Biochemist: A leucine at the very end of the target sequence sits in the site this nanobody covers. The target is an ACT domain-containing protein, possibly just one domain of it.

Target: MAICHLPPNDYLPTTLGRARFWSVTRTDKGYSIVLPEENVPPGWQAETGWRGLKVQGPLDLDLTGVLASITTPLAEAKVSIFAISTYDTDYILVREKDLEKAKQVLMASGHTLL

Starting nanobody: QVQLQESGGGLVQTGGSLRLSCKASGRIFSSYNTAWSRQAPGKQREFVASIRWSDGSTYYSGSVKGRFTVSRDNAKETVYLQMNDLKPEDSAVYYCAAFRADDGGIIFYNADYWGRGTQVTVSS

Here is the predicted structure of the unmutated complex.
Amino acid sequence: MAICHLPPNDYLPTTLGRARFWSVTRTDKGYSIVLPEENVPPGWQAETGWRGLKVQGPLDLDLTGVLASITTPLAEAKVSIFAISTYDTDYILVREKDLEKAKQVLMASGHTLL
Amino acid sequence: QVQLQESGGGLVQTGGSLRLSCKASGRIFSSYNTAWSRQAPGKQREFVASIRWSDGSTYYSGSVKGRFTVSRDNAKETVYLQMNDLKPEDSAVYYCAAFRADDGGIIFYNADYWGRGTQVTVSS
Repeated sequence: MAICHLPPNDYLPTTLGRARFWSVTRTDKGYSIVLPEENVPPGWQAETGWRGLKVQGPLDLDLTGVLASITTPLAEAKVSIFAISTYDTDYILVREKDLEKAKQVLMASGHTLL
Repeated sequence: QVQLQESGGGLVQTGGSLRLSCKASGRIFSSYNTAWSRQAPGKQREFVASIRWSDGSTYYSGSVKGRFTVSRDNAKETVYLQMNDLKPEDSAVYYCAAFRADDGGIIFYNADYWGRGTQVTVSS
């Protein structure tokens, strides 16, 4: 997975919709875009080497503490994350070098992985 | 109606072996992935091992990798946990759980079904 930035004046290419996963947030500072590395257009400013961990959904929007139960152990283990919430569930991105550590921390916290 | 039932727990000496069984109803066995978790008194429940129904792929926590093996017997509709080289810190109630999931690396907050648990006690 890559985390990309575009200036606020840019137009988004229509080809983003072909990715199996893509996330776009626009602010007055520009676009923050997450997508698979193979879908990153040439020339984009991108931070690559992120790995996604999907929380099994659907999560009720009224649920509390689910994201905290995942992110708190990772923070205590000093694992950097990038979190994306969707209508159905949350996605936690970690750096490739931290992937095995993140998995072990979550398993020790009572979460199940497949 | 839909149930998971663990068996095979007991008292064993350090270095010994046990095999736990998780018997599932036919719909659970053929449609769900299975995981083993354990909980010692006063501790948080922790993941032990999982097996995917579709391709039989397995995943292990670091604390048990190399000592424990999870497997499926489709004819008996049963998932096993073979536990070798047992240590006192492996003493816990072991739970079987069923999950609807298609991909590895997915974090499961909740299981769809849980068994009642079976006690494993490892003496020094």

With both chains numbered sequentially, how do they meet?

Structural biologist: The binder's CDR3 makes backbone hydrogen bonds to the target's Lys54, Gln56 and Thr112, while CDR2 and the framework cover the target's final stretch, up to that leucine, Leu114. Every structure and binding effect here is a computed prediction, not an experimental finding. Each candidate is compared with the parent, the best design so far.

Biochemist: What does G105A do? This CDR3 glycine only grazes the target's Lys54 and Leu114.

Structural biologist: It outperforms the starting design in silico and becomes the parent. Alanine also brushes the target's Val55 and Gln56. Such light contacts explain little, but the methyl may restrict the loop's flexibility.

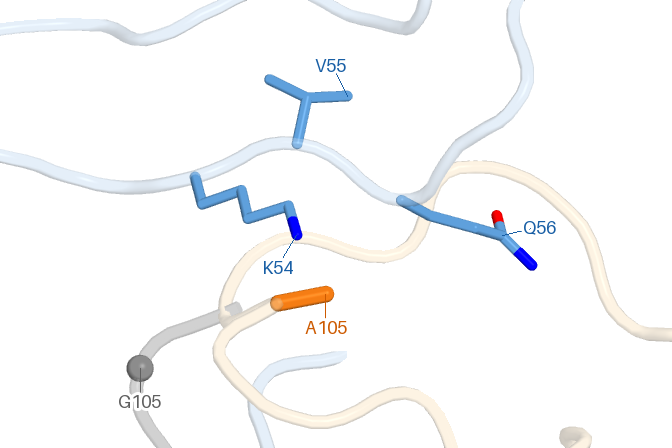
G105A near target Lys54, Val55 and Gln56, overlaid on the new pose, with the old residue gray, the new orange and the target blue. Throughout, dashed lines are the polar contacts of just the one model drawn; a bond that most other predictions lack is treated as absent in the text.

Biochemist: And Y59L+I106L+F108Y? The binder's Tyr59 rests on target Leu113 and Leu114, its Ile106 on Leu53, and its Phe108 on Gln56, Thr112 and Leu114.

Structural biologist: In silico this outperforms the parent, so all three edits carry forward. Those contacts persist, and the binder's Leu106 also reaches target Leu113. Nonpolar packing may improve, but no single edit can take the credit.

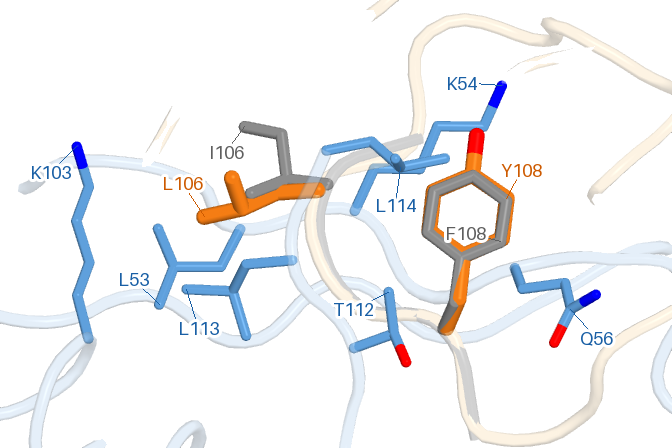
I106L and F108Y among target Leu53, Gln56, Thr112, Leu113 and Leu114.

Biochemist: What about Y108L? The binder's tyrosine lies against target Gln56, Thr112 and Leu114, with backbone bonding to Thr112.

Structural biologist: The candidate underperforms in silico. Leucine keeps the same partners, but the binder's framework loses hydrogen bonds to target Met107 and Ser109. A flat ring probably covers this surface better than a branched chain.

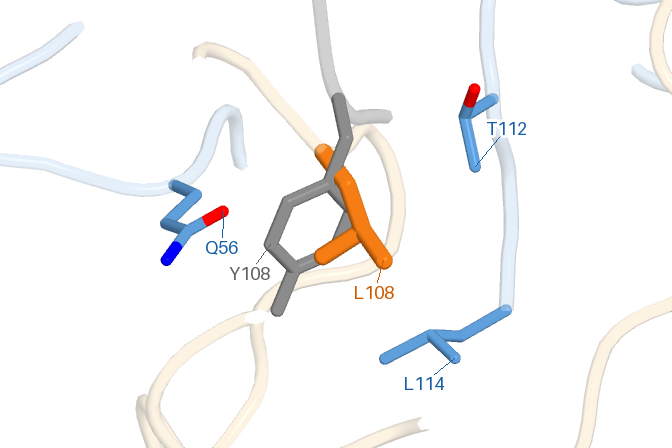
Y108L against target Gln56, Thr112 and Leu114.

Biochemist: How does A105L fare? The parent's alanine touches target Lys54.

Structural biologist: It underperforms badly in silico. Leucine reaches target Leu53 and Lys103, while the neighboring binder Leu106 loses Leu53. The extra bulk seems to rearrange the loop.

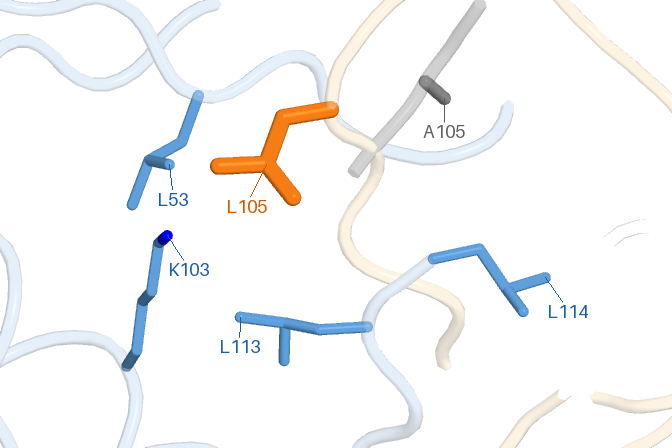
A105L near target Leu53 and Lys103, overlaid on the new pose.

Biochemist: Take L59G+A105I+L106E. The binder's Leu59 contacts target Leu113 and Leu114, its Ala105 contacts Lys54, and its Leu106 contacts Leu53 and Leu113.

Structural biologist: This combination underperforms by a wide margin in silico, and no reliable complex emerges. Bulk at 105 is a suspect, given A105L, but the edits cannot be separated.

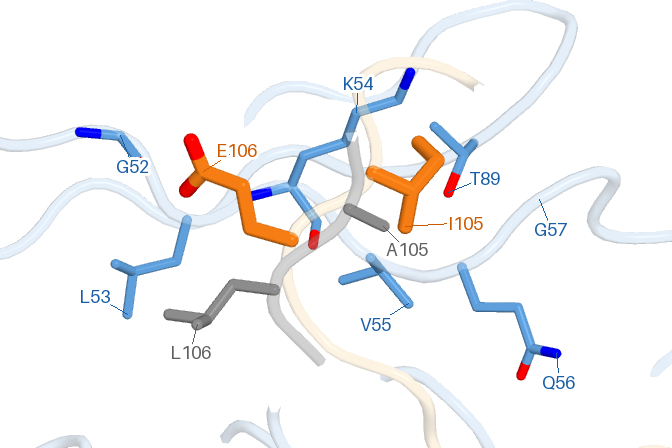
A105I and L106E, overlaid on the parent's pose near target Leu53, Lys54 and Gln56.

Biochemist: What of D103E? This CDR3 aspartate hydrogen-bonds to target Lys54 through its backbone.

Structural biologist: Glutamate outperforms aspartate in silico, giving a new parent. It keeps that bond and the negative charge, with a longer reach. The contacts offer no clear explanation for the gain.

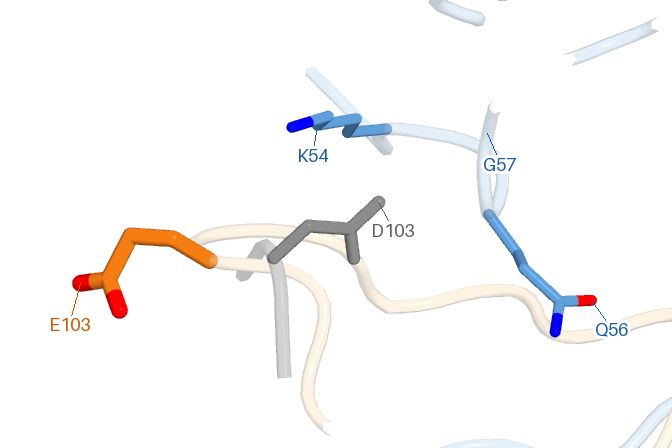
D103E beside target Lys54, Gln56 and Gly57.

Biochemist: And S50Y, in CDR2? The serine hydrogen-bonds to the backbone of target Leu113 and touches Leu114.

Structural biologist: In silico it underperforms severely, without a dependable binding pose. A small hydroxyl can sit close to the target's backbone, where a tyrosine ring probably has no room.

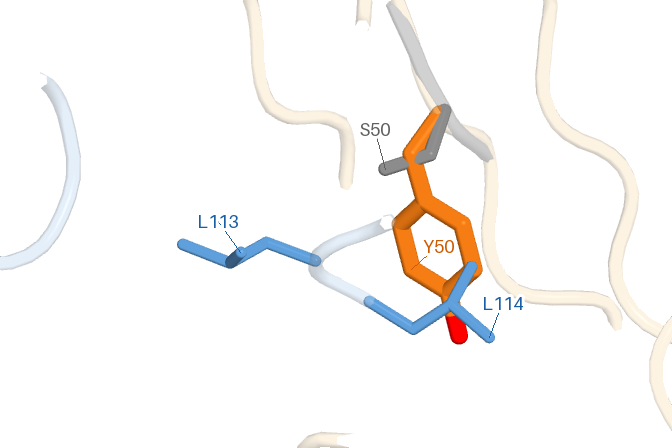
S50Y, overlaid on the parent's pose at target Leu113 and Leu114.

Biochemist: Consider I107G+Y108L+N110G. The binder's Ile107 nestles among target Leu53, Val55, Ile70, Leu106 and His111. Its Tyr108 covers Gln56, Thr112 and Leu114, and its Asn110 backbone bonds to Gln56.

Structural biologist: The result heavily underperforms the parent in silico. CDR3 slips by one residue: Leu108 moves into the isoleucine's pocket, and Tyr109 takes over the backbone pairing with target Thr112. Gly107 pairs with target Leu114, while Gly110 makes only glancing contact. The slip suggests that the pocket favors an aliphatic occupant, though these edits share the outcome.

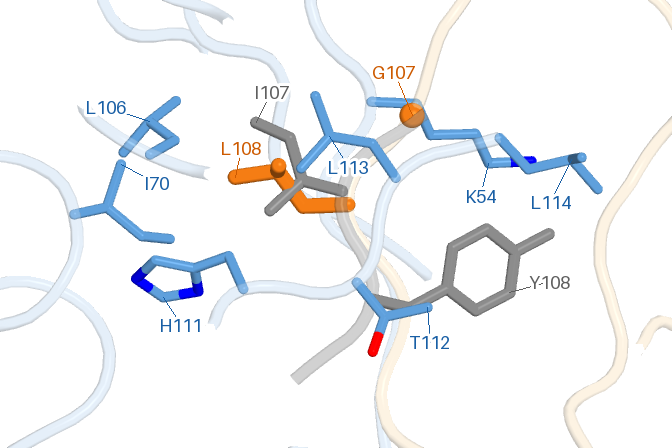
I107G and Y108L near target Ile70, Leu106, His111 and Thr112.

Biochemist: What about Y108L alone, now that the parent carries Glu103? The tyrosine still covers target Gln56, Thr112 and Leu114.

Structural biologist: Here it underperforms sharply in silico. Leucine again retains those partners, while the binder's Phe47 loses its backbone bond to target Met107. The ring may help seat the framework too.

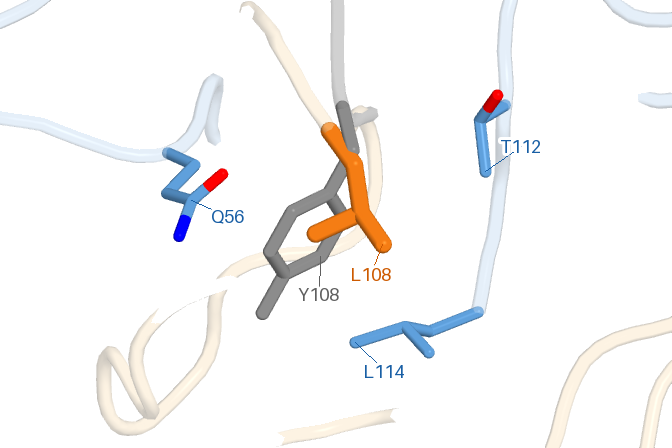
Y108L beside target Gln56, Thr112 and Leu114.

Biochemist: And L59G by itself? That binder leucine leans on target Leu113 and Leu114.

Structural biologist: The candidate greatly underperforms in silico. Glycine makes no lasting contact, and the binder's Phe47 also loses target Leu113. The terminal leucines apparently need the nonpolar cover that tyrosine or leucine supplies.

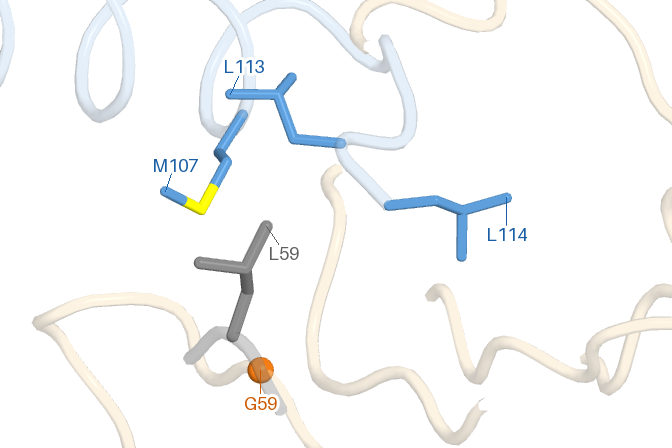
L59G near target Met107, Leu113 and Leu114.

Biochemist: How about L106D? The binder's leucine touches target Leu53 and Leu113, and its backbone pairs with Lys54 and Leu114.

Structural biologist: Aspartate outperforms leucine in silico and joins the parent. It gives up Leu113, keeps the other contacts and adds a side-chain hydrogen bond to the backbone of target Lys54. The binder's Glu103 gains a bond to the target's Gly57 backbone, although its Asp102 loses a salt bridge to Lys54. Satisfying a backbone polar group seems worth more here than extra nonpolar contact.

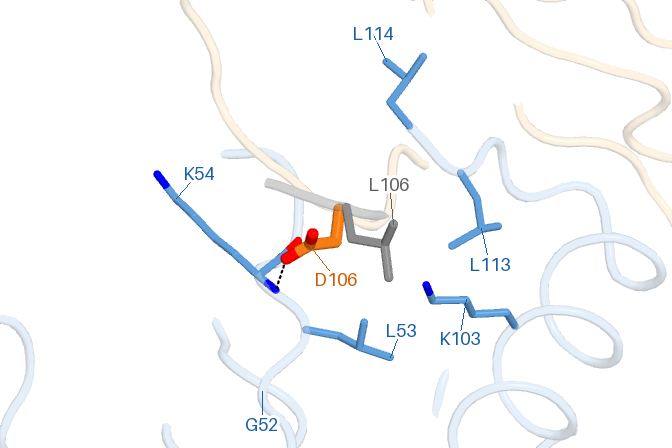
L106D among target Leu53, Lys54, Leu113 and Leu114.

Biochemist: What does Y108R do to the ring's contacts with target Gln56, Thr112 and Leu114?

Structural biologist: It underperforms by a long way in silico. Arginine keeps Gln56, Leu114 and the backbone bond, but no longer packs against Thr112. A flexible, charged chain is probably a poor substitute for an aromatic face.

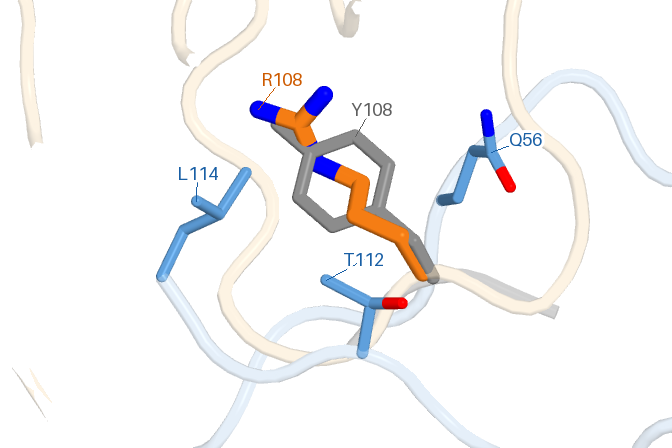
Y108R near target Gln56, Thr112 and Leu114.

Biochemist: And I107P? The binder's isoleucine fills the pocket around target Ile70, and its backbone bonds to Lys54 and Gln56.

Structural biologist: Proline underperforms drastically in silico, leaving the pose uncertain. It lacks a backbone NH and has less reach, so it likely spoils both pairing and pocket filling.

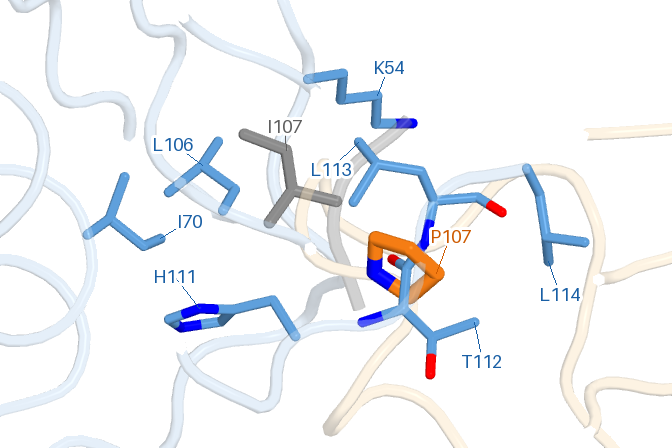
I107P, overlaid on the parent's pose near target Lys54, Ile70, Leu106 and His111.

Biochemist: How does Y108L behave with Asp106 in the parent? The tyrosine's target partners remain Gln56, Thr112 and Leu114.

Structural biologist: Once again it strongly underperforms in silico. Leucine touches the same residues, but the binder's Arg52 and Phe99 lose their links to target Leu114. The ring may help organize the groups around that residue.

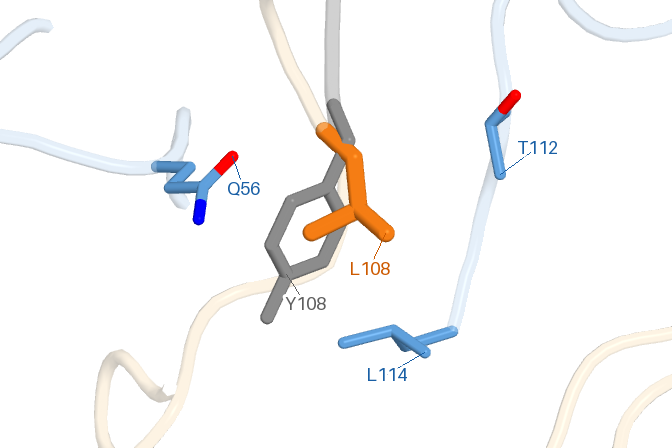
Y108L with target Gln56, Thr112 and Leu114.

Biochemist: What about D106I, restoring the starting residue? The aspartate touches target Leu53 and hydrogen-bonds to the Lys54 backbone.

Structural biologist: The reversal markedly underperforms in silico. Isoleucine picks up target Leu113 and preserves the backbone pairing, but cannot make the side-chain hydrogen bond, which probably explains the loss.

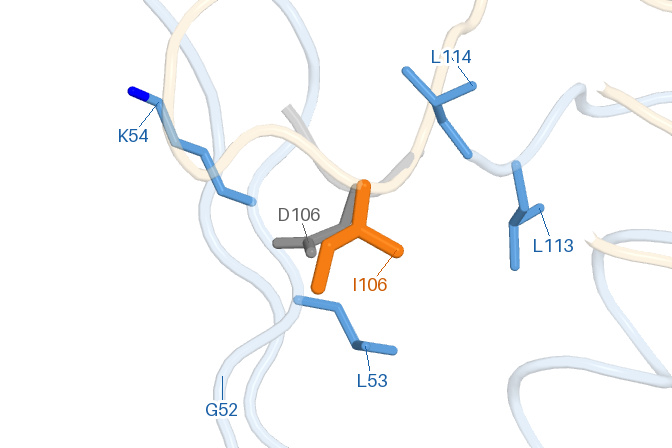
D106I near target Leu53, Lys54 and Leu113.

Biochemist: And Y109T? This binder tyrosine spreads across target Val55, Gln56, Leu59 and Val66, with a backbone bond to Gln56.

Structural biologist: In silico, threonine underperforms by a large margin, and no trustworthy pose appears. It is presumably too short to span this mostly nonpolar patch.

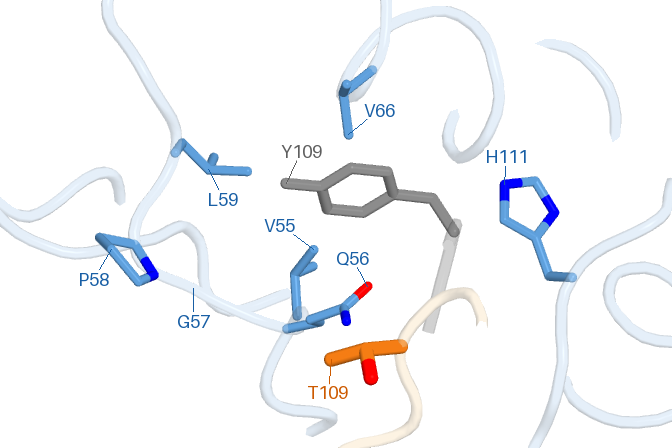
Y109T, overlaid on the parent's pose near target Val55, Gln56, Leu59 and Val66.

Biochemist: How does D106S compare? The aspartate again starts out against target Leu53 and Lys54.

Structural biologist: It substantially underperforms in silico. Serine keeps the backbone pairing with target Leu114, but leaves Leu53 and Lys54 and hydrogen-bonds to Gln56. Being small and polar seems insufficient, and aspartate's particular shape and charge may matter.

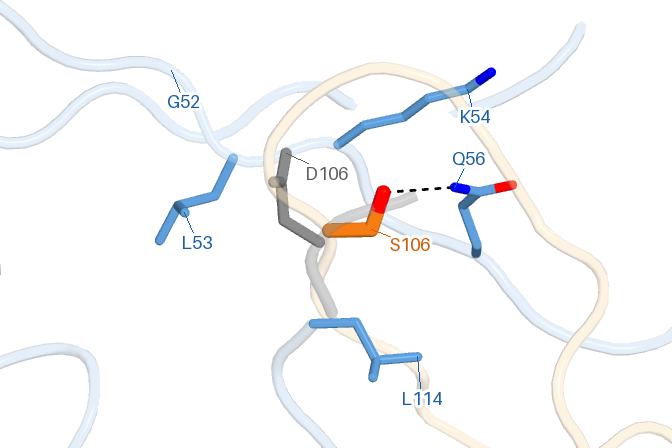
D106S near target Leu53, Lys54, Gln56 and Leu114.

Biochemist: What about N110F? The binder's asparagine bonds to target Gln56 through its backbone.

Structural biologist: Phenylalanine heavily underperforms asparagine in silico. It finds no stable target contact, and the binder's Tyr109 stops packing against Gln56. The ring may disturb the local loop shape.

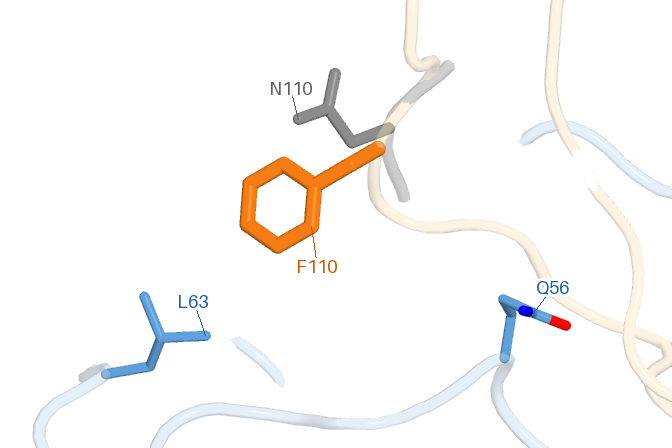
N110F near target Gln56 and Leu63.

Biochemist: Which design is best overall?

Structural biologist: The one carrying Y59L+D103E+G105A+I106D+F108Y. It far outperforms the start in silico, with a confidently predicted interface.

Final nanobody: QVQLQESGGGLVQTGGSLRLSCKASGRIFSSYNTAWSRQAPGKQREFVASIRWSDGSTLYSGSVKGRFTVSRDNAKETVYLQMNDLKPEDSAVYYCAAFRADEGADIYYNADYWGRGTQVTVSS

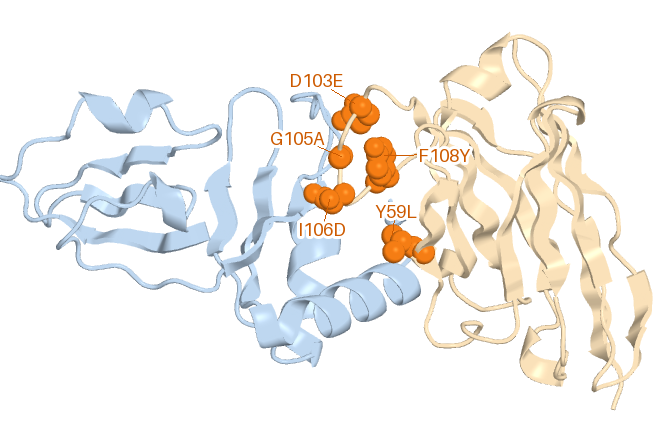
The final complex, with the target pale blue, the binder pale orange and the changed side chains as orange spheres.

Biochemist: So what does this target want from a binder?

Structural biologist: The predictions favor a CDR3 held in register by backbone bonds to target Lys54, Gln56, Thr112 and Leu114. On the binder, Ile107 fills the nonpolar pocket, an aromatic at 108 covers target Thr112 and Leu114, and Tyr109 spans the patch around target Val66. Just before them, the preferred residues are aspartate at 106, bonding to the target's backbone, a small alanine at 105 and glutamate at 103. In CDR2, a small serine at 50 and a nonpolar side chain at 59 suit the target's terminal leucines.

The predictions argue against bulk at binder positions 50, 105 and 110, glycine at 59, proline at 107, loss of the ring at 108 or 109, and trading Asp106 for a hydrophobic residue or serine.